# Side-chain replacements in a minibinder for a clostridial PRC-barrel protein

Target, a PRC-barrel domain-containing protein from Clostridia (possibly a single domain of it): MFKGRQIKGLRVITFGDGKEIGRVEDLLINTETGMLQGFVIENRSILKNAKYVQLGHVVSVGRDAVMITSIEDVQDDHDNSVCKLSWQNRLEKNVFSKEGTDIGTVQDIFFELPEGRILGIEMSGGIWADLNQGRKMVPWHQILSGKGENLLVDTWEEDIWL

Starting binder, 69 residues: HKLKNLGIEADTDAAAVRKALEWLGKHTKAIIVVLGEEPNYIALKAGNITLELIYDPESGKWKVYEVIN

A model of the two together, with the target as the first chain:
């Protein structure tokens, strides 16, 4: 099980020649499909186009590095896809239940590799403010559409104990 | 404590978590707490339900158990 904070800042290295091309700056998350689509690579260019790699071109994700197939698989973002899919833009956003309860704020994301399926989001604050044990996860299947700036979840205020 | 085998298996920890979350979604709407995470062990709590996901080196599988008293 992988977390967004484990991947951010990892070196991006080409598999064939071992060349370091940058660090992971951000994750590309499609909230409508529940899929990780790729990684944004740190770009110091003044041209303003973001650079990214699609998940299909990732050979492996290790503790210290992301291995990609080739430098040629690094793409320029001509269509502002990075802005629409940016995980960084969702951090610290509020999450509410459909009943209007403040569930908390987005802290991180849990996902599987190599498939890129999102497992859930890590939460803090809100209903979690008094909990000191473990990491709080909302399973992705409980998220009712992320169309707006705030996420909604199908949260039952009463636990089912039977 | 005692463990009930749910008959759920996976090749990876992430796949075991995914299957455990699917099972939990059928039994509760409570929000999930990750209580523990070790290389061969994951504990999930949802309200009163606690699951333990354990890697079995003999089978090479992750197995999902419910904690019972």
């Amino acid at each position: 099980m992988f977390k967004g904070r484990q991947i951010k800042g990892l070196r991006v290295i080409t598999f064939g020649d071992g060349k370091e091309i940058g660090r992971v700056e951000d994750l590309l998350i499609n909230t409508e499909t529940g899929m990780l689509q790729g990684f944004v690579i740190e770009n110091r260019s003044i041209l303003k186009n973001a650079k990214y790699v699609q998940l299909g071109h990732v050979v492996s994700v290790g503790r210290d590095a992301v291995m990609i197939t080739s430098i040629e698989d690094v793409q320029d973002d001509h269509d502002n896809s990075v802005c629409k899919l940016s995980w960084q833009n969702r951090l610290e956003k509020n999450v509410f239940s459909k009943e209007g309860t403040d569930i908390g704020t987005v802290q991180d994301i849990f996902f599987e590799l190599p498939e890129g399926r999102i497992l859930g989001i890590e939460m803090s604050g809100g209903i979690w403010a008094d909990l000191n044990q473990g990491r709080k996860m909302v399973p992705w299947h409980q998220i009712l559409s992320g169309k707006g700036e705030n996420l909604l979840v199908d949260t039952w205020e009463e636990d089912i104990w039977l | 404590h005692k463990l009930k085998n749910l008959g759920i298996e996976a090749d990876t920890d992430a796949a075991a978590v995914r299957k455990a979350l699917e099972w939990l979604g059928k039994h509760t709407k409570a929000i999930i707490v990750v209580l523990g995470e070790e290389p061969n062990y994951i504990a999930l709590k949802a309200g009163n339900i606690t699951l333990e996901l354990i890697y079995d080196p003999e089978s090479g599988k992750w197995k999902v158990y419910e904690v019972i008293n």

The site of interest spans the target's N-terminus and strands, loops and helices in its C-terminal half, with both hydrophobic and charged residues. Every structure and binding outcome here comes from prediction, and nothing was measured. Each design is compared with the parent, the best design up to that point. The first parent is the starting binder, which cannot be placed confidently on the target.

## 1. Ala14Ser

Q: What does Ala14Ser do in the binder's first helix?

A: The replacement is predicted to be harmless, with no real gain. Ser14 hydrogen-bonds to the backbone of target Met1 and lies against target Glu112. The hydroxyl finds a partner, but the rank stays level and the parent is kept.

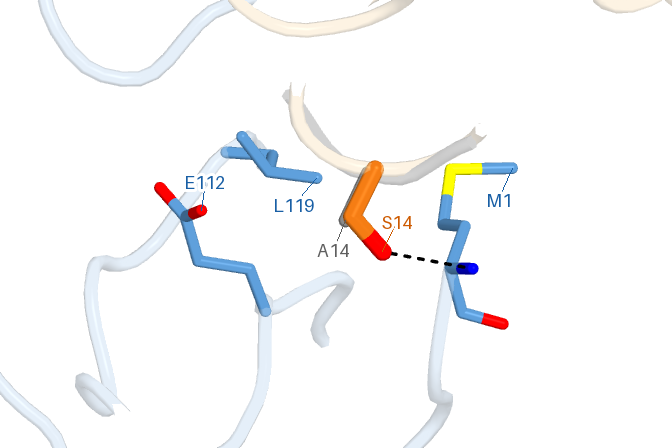
Ala14Ser near target Met1, Glu112 and Leu119, with the old side chain gray, the new one orange and target residues blue. These views use one predicted model apiece and draw its polar contacts as dashes; the text counts only contacts that most of the models share.

## 2. Leu35Gln

Q: How does Leu35Gln, a polar replacement in the binder's third strand, fare?

A: It ranks about level with the parent. Gln35 only grazes target Gly134, which may be too little contact to matter. Leucine stays.

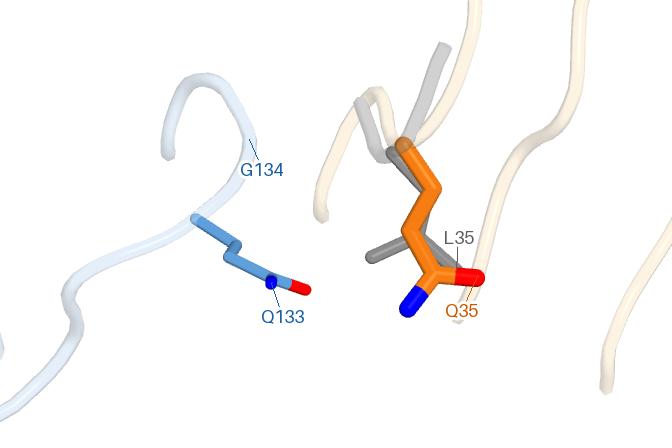
Leu35Gln with target Gln133 and Gly134.

## 3. Ala14Lys

Q: What follows when Ala14Lys puts a long, positive side chain on the binder's first helix?

A: The result is a predicted loss. Neither design has a reliable placement, so contacts cannot explain it. Since serine is tolerated, lysine's size or charge may be the difficulty.

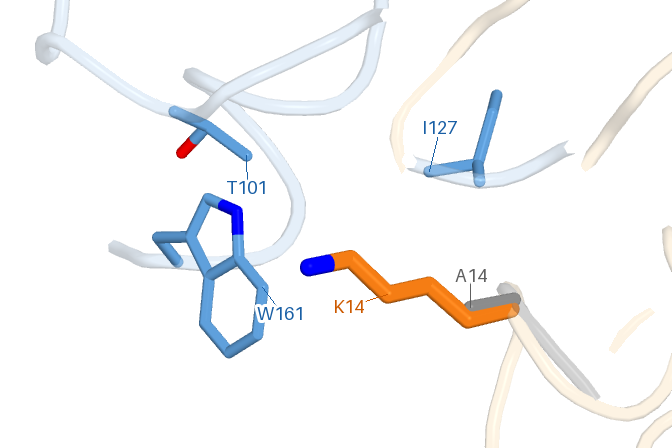
Ala14Lys with target Thr101, Ile127 and Trp161, the old binder laid onto the new pose.

## 4. Lys29Thr

Q: Lys29Thr shortens a binder loop residue and removes its charge. With what result?

A: The design is inferior by the score. Its position on the target remains uncertain, so no particular lost contact can be blamed. Lysine is kept.

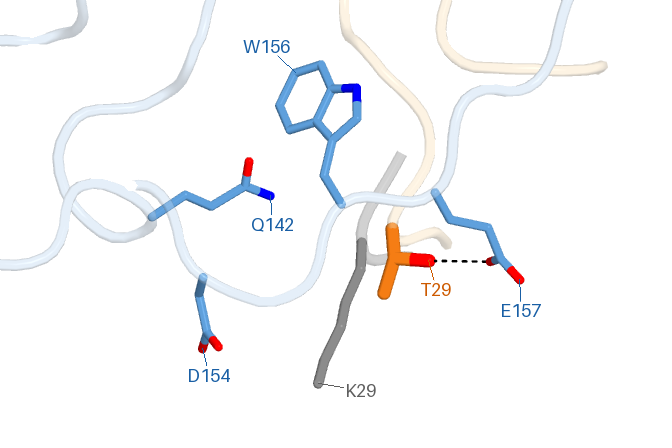
Lys29Thr with target Gln142, Asp154, Trp156 and Glu157.

## 5. Arg18Asn

Q: How does Arg18Asn, in the binder's first helix, compare with the parent?

A: It ranks worse, again without a dependable pose. Asparagine gives up arginine's reach and charge and is less suited to a helix, though any of these causes is conjecture.

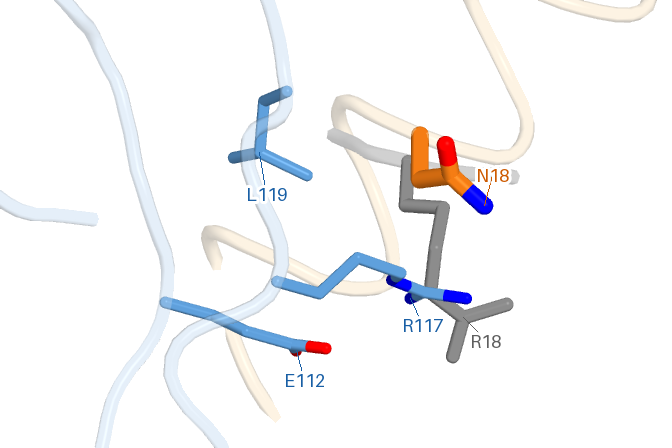
Arg18Asn with target Glu112, Arg117 and Leu119.

## 6. Ile31Glu

Q: What happens when Ile31Glu swaps a hydrophobic residue for an acid in a binder loop?

A: This replacement is predicted to be harmful. The binder still has no settled placement. Burying a carboxylate would be costly, but the model cannot establish that this happens here.

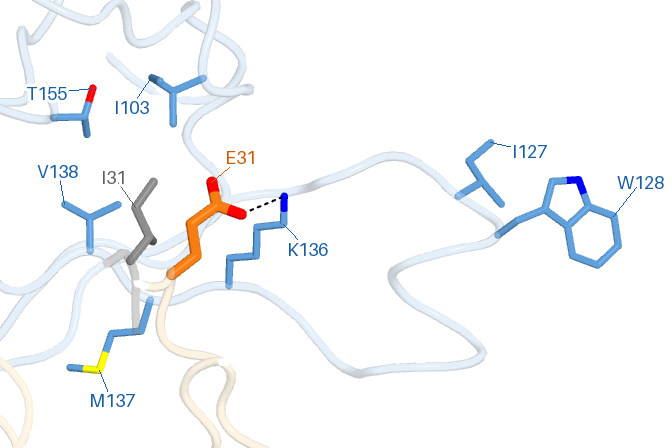
Ile31Glu with target Ile103, Ile127, Trp128, Lys136, Met137, Val138 and Thr155.

## 7. Glu37Ala

Q: What is the effect of Glu37Ala in the binder's third strand?

A: The design ranks below the parent. Alanine removes both the charge and most of the side chain, and with neither complex confidently modelled, the cause stays open.

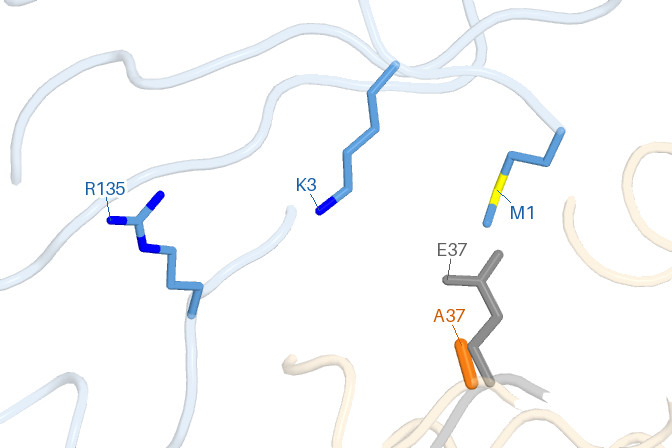
Glu37Ala with target Met1, Lys3 and Arg135.

## 8. Val33Met

Q: How does the longer, more flexible side chain of Val33Met fare on the same binder strand?

A: The score is essentially unchanged. Met33 rests against target Leu162, a reasonable hydrophobic pairing that brings no predicted advantage. Valine remains.

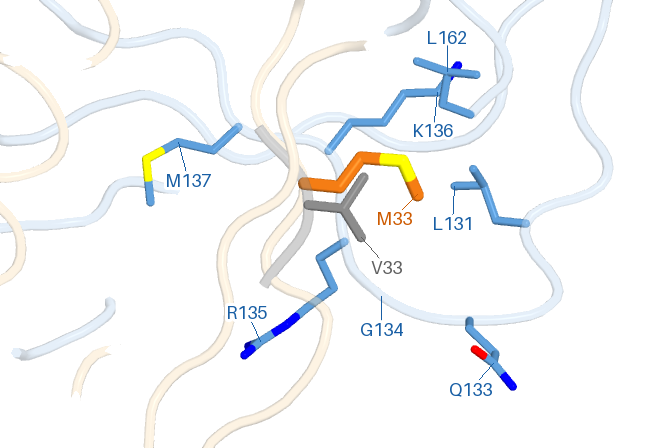
Val33Met with target Leu131, Gln133 through Met137, and Leu162.

## 9. Glu37Arg

Q: Glu37Arg reverses a charge on the binder's third strand. What is the outcome?

A: It is a predicted loss, and no trustworthy pose emerges. Alanine and arginine both remove the acid, but these results alone do not show that an acid is required.

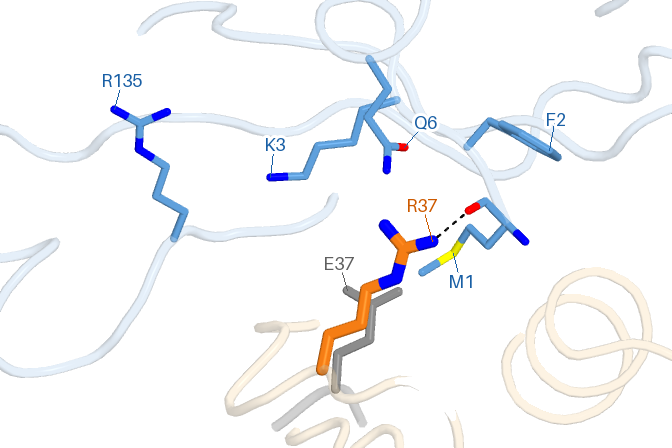
Glu37Arg with target Met1, Phe2, Lys3, Gln6 and Arg135.

## 10. Lys29Arg

Q: What comes of Lys29Arg, which keeps the positive charge in this binder loop?

A: The design roughly ties with the parent, which is retained. Arg29 forms a salt bridge with target Asp154 and leans on target Trp156. Given the loss with threonine, a long, basic side chain may suit this position.

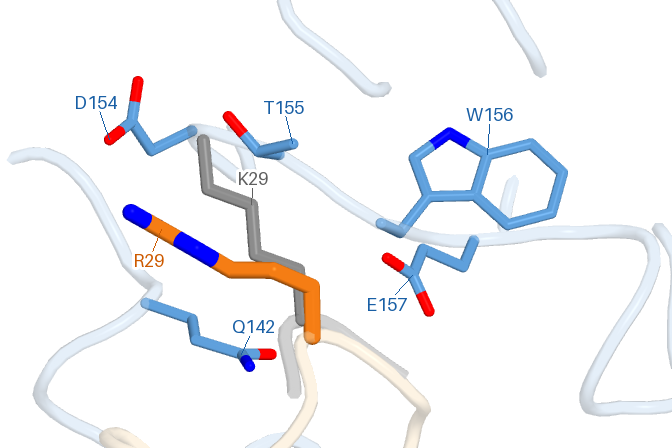
Lys29Arg with target Gln142 and Asp154 through Glu157.

## 11. Asn48Glu

Q: What does the added charge of Asn48Glu do in a later binder loop?

A: The predicted effect is neutral. Glu48 makes no persistent contact with the target, which fits the lack of change. The parent stands.

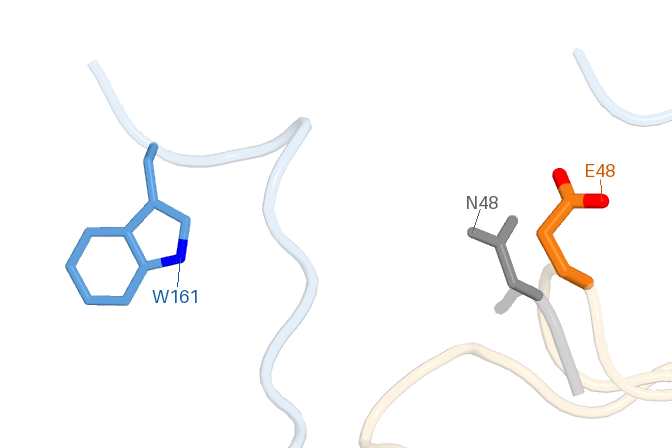
Asn48Glu with target Trp161.

## 12. Asp13Glu

Q: Asp13Glu lengthens an acidic side chain in the binder's first helix. How does it rank?

A: It ranks worse, despite adding only a methylene group. Both placements are uncertain, so contacts offer no explanation.

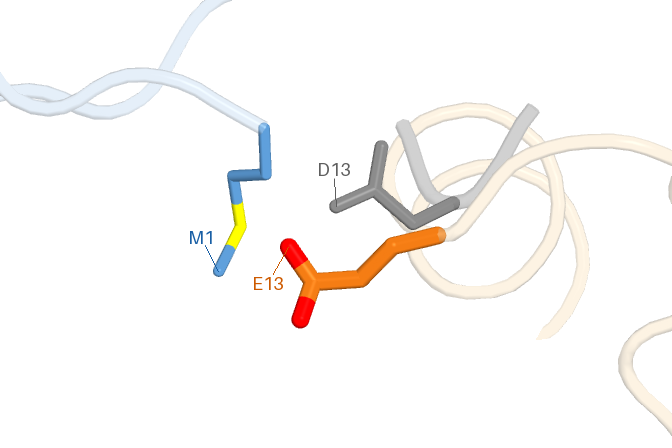
Asp13Glu with target Met1.

## 13. Glu37Ile

Q: How does the branched, hydrophobic replacement Glu37Ile perform in the binder's third strand?

A: It neither gains nor loses by the score, and glutamate stays. Ile37 nestles against target Met1 and Phe110. This hydrophobic contact may compensate for the missing acid in a way that alanine and arginine do not.

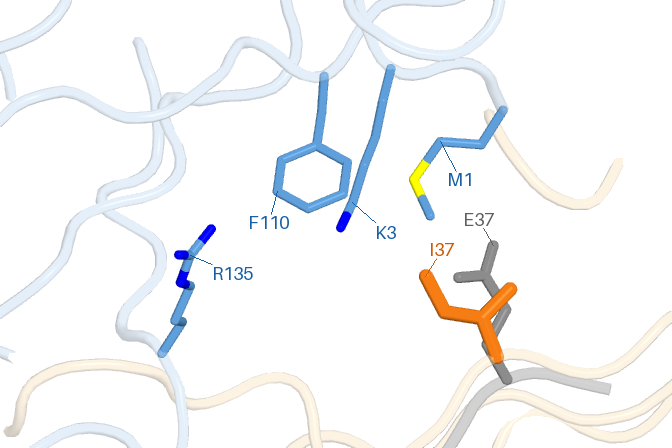
Glu37Ile with target Met1, Lys3, Phe110 and Arg135.

## 14. Val34Asn

Q: What results when Val34Asn places a small amide in the binder's third strand?

A: The modelled interface improves greatly, and this design becomes the parent. Asn34 only brushes target Arg135 and Lys136, so its own contacts do not explain the size of the gain.

Its neighbors now have defined partners. Binder Val33 packs against target Met137, while binder Leu35 meets target Met1 and Phe110 and makes a backbone hydrogen bond with target Arg135. Asparagine may help indirectly, by letting this strand settle alongside the target's.

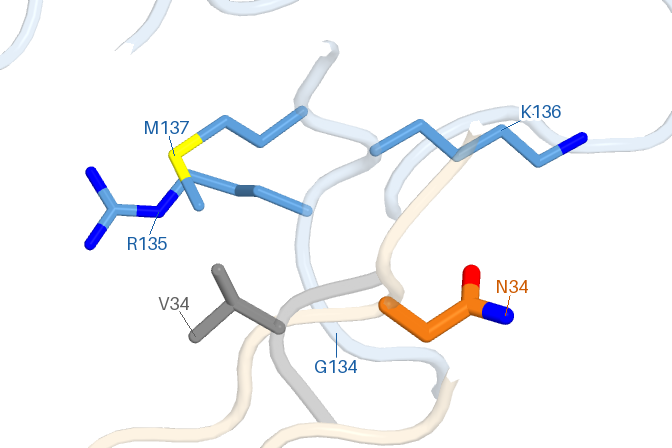
Val34Asn with target Gly134, Arg135, Lys136 and Met137.

## 15. Leu35Phe

Q: With Asn34 in place, what does the aromatic ring of Leu35Phe do in the binder's third strand?

A: The design is superior by the score and becomes the parent. Phe35 keeps leucine's contact with target Phe110 and its backbone hydrogen bond with target Arg135. It gives up target Met1 but adds packing against target Arg135, Lys136 and Met137. Meanwhile, binder Val33 loses its packing on Met137.

The broad ring plausibly covers this surface better, since even arginine and lysine offer nonpolar stems. Glutamine brought no gain here, although it was tried on a different parent.

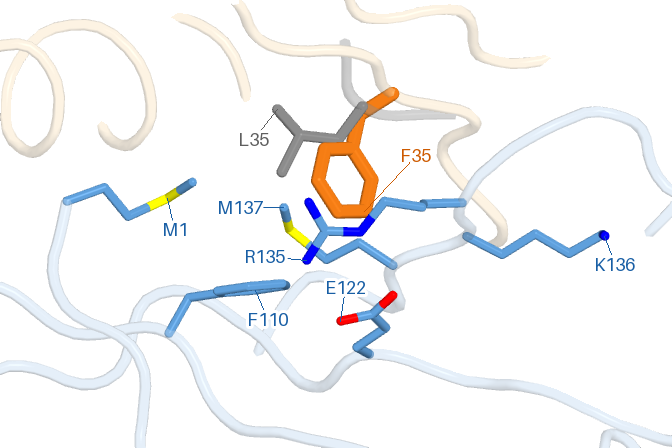
Leu35Phe with target Met1, Phe110, Glu122, Arg135, Lys136 and Met137.

## 16. Ile31Ala

Q: On the parent carrying Asn34 and Phe35, how does trimming a binder loop residue with Ile31Ala turn out?

A: It gives a predicted gain and is kept. Ile31 touches target Gln142, Val153, Thr155 and Ile160, whereas Ala31 retains only Thr155. Elsewhere, binder Phe35 gains contact with target Glu122.

Less bulk may let the loop and adjoining strand seat more comfortably. The earlier loss with glutamate, which is larger than alanine and charged, is compatible with that inference.

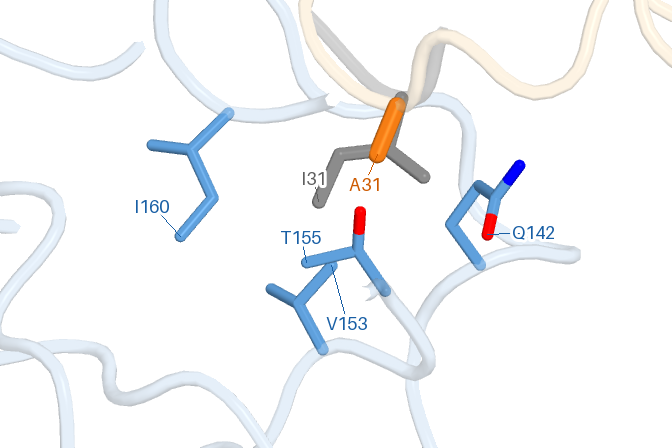
Ile31Ala with target Gln142, Val153, Thr155 and Ile160.

## The resulting design

The best design combines Val34Asn, Leu35Phe and Ile31Ala. It ranks far better than the start, and its interface is predicted with confidence.

Final binder: HKLKNLGIEADTDAAAVRKALEWLGKHTKAAIVNFGEEPNYIALKAGNITLELIYDPESGKWKVYEVIN

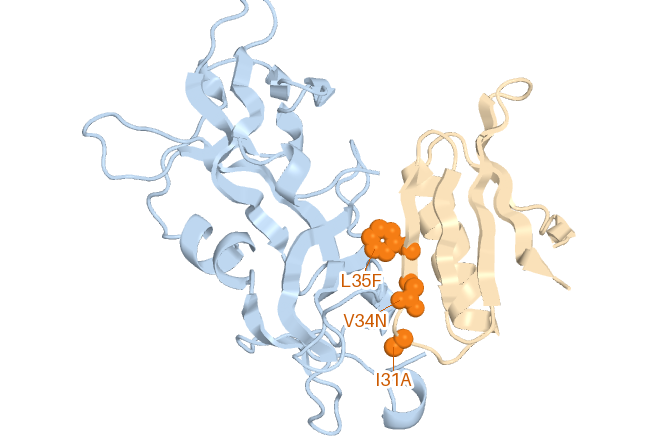
The whole final complex, with the target pale blue, the binder pale orange and side chains that differ from the start as orange spheres.

## What the predictions favor for this target

The predictions favor a binder strand paired with the target backbone, with Val33 hydrogen-bonded to target Met137 and Phe35 to target Arg135. Position 35 suits an aromatic ring beside target Phe110 and Met137, position 34 favors asparagine over valine, and position 31 favors a small, uncharged residue. In the preceding loop, binder Ala30 packs on target Leu162, and binder Ile32 on target Lys136 and Ile160.

The binder's first helix adds a mostly hydrophobic face. Its Ala14 and Val17 touch target Met1, Val17 also meets target Leu119, and Leu21 covers target Met137 and Pro139. Binder Asp13 hydrogen-bonds to the Met1 backbone.

Complementary charges complete the modelled interface. Binder Glu37 forms salt bridges with target Lys3 and Arg135, although isoleucine was tolerated there. Binder Arg18 pairs with target Glu112, despite lying near the like-charged target Arg117.

The predictions disfavor glutamate at binder positions 13 and 31, lysine at 14, asparagine at 18, threonine at 29, and alanine or arginine at 37. These cautions are tentative, because all come from comparisons in which neither design had a reliable placement.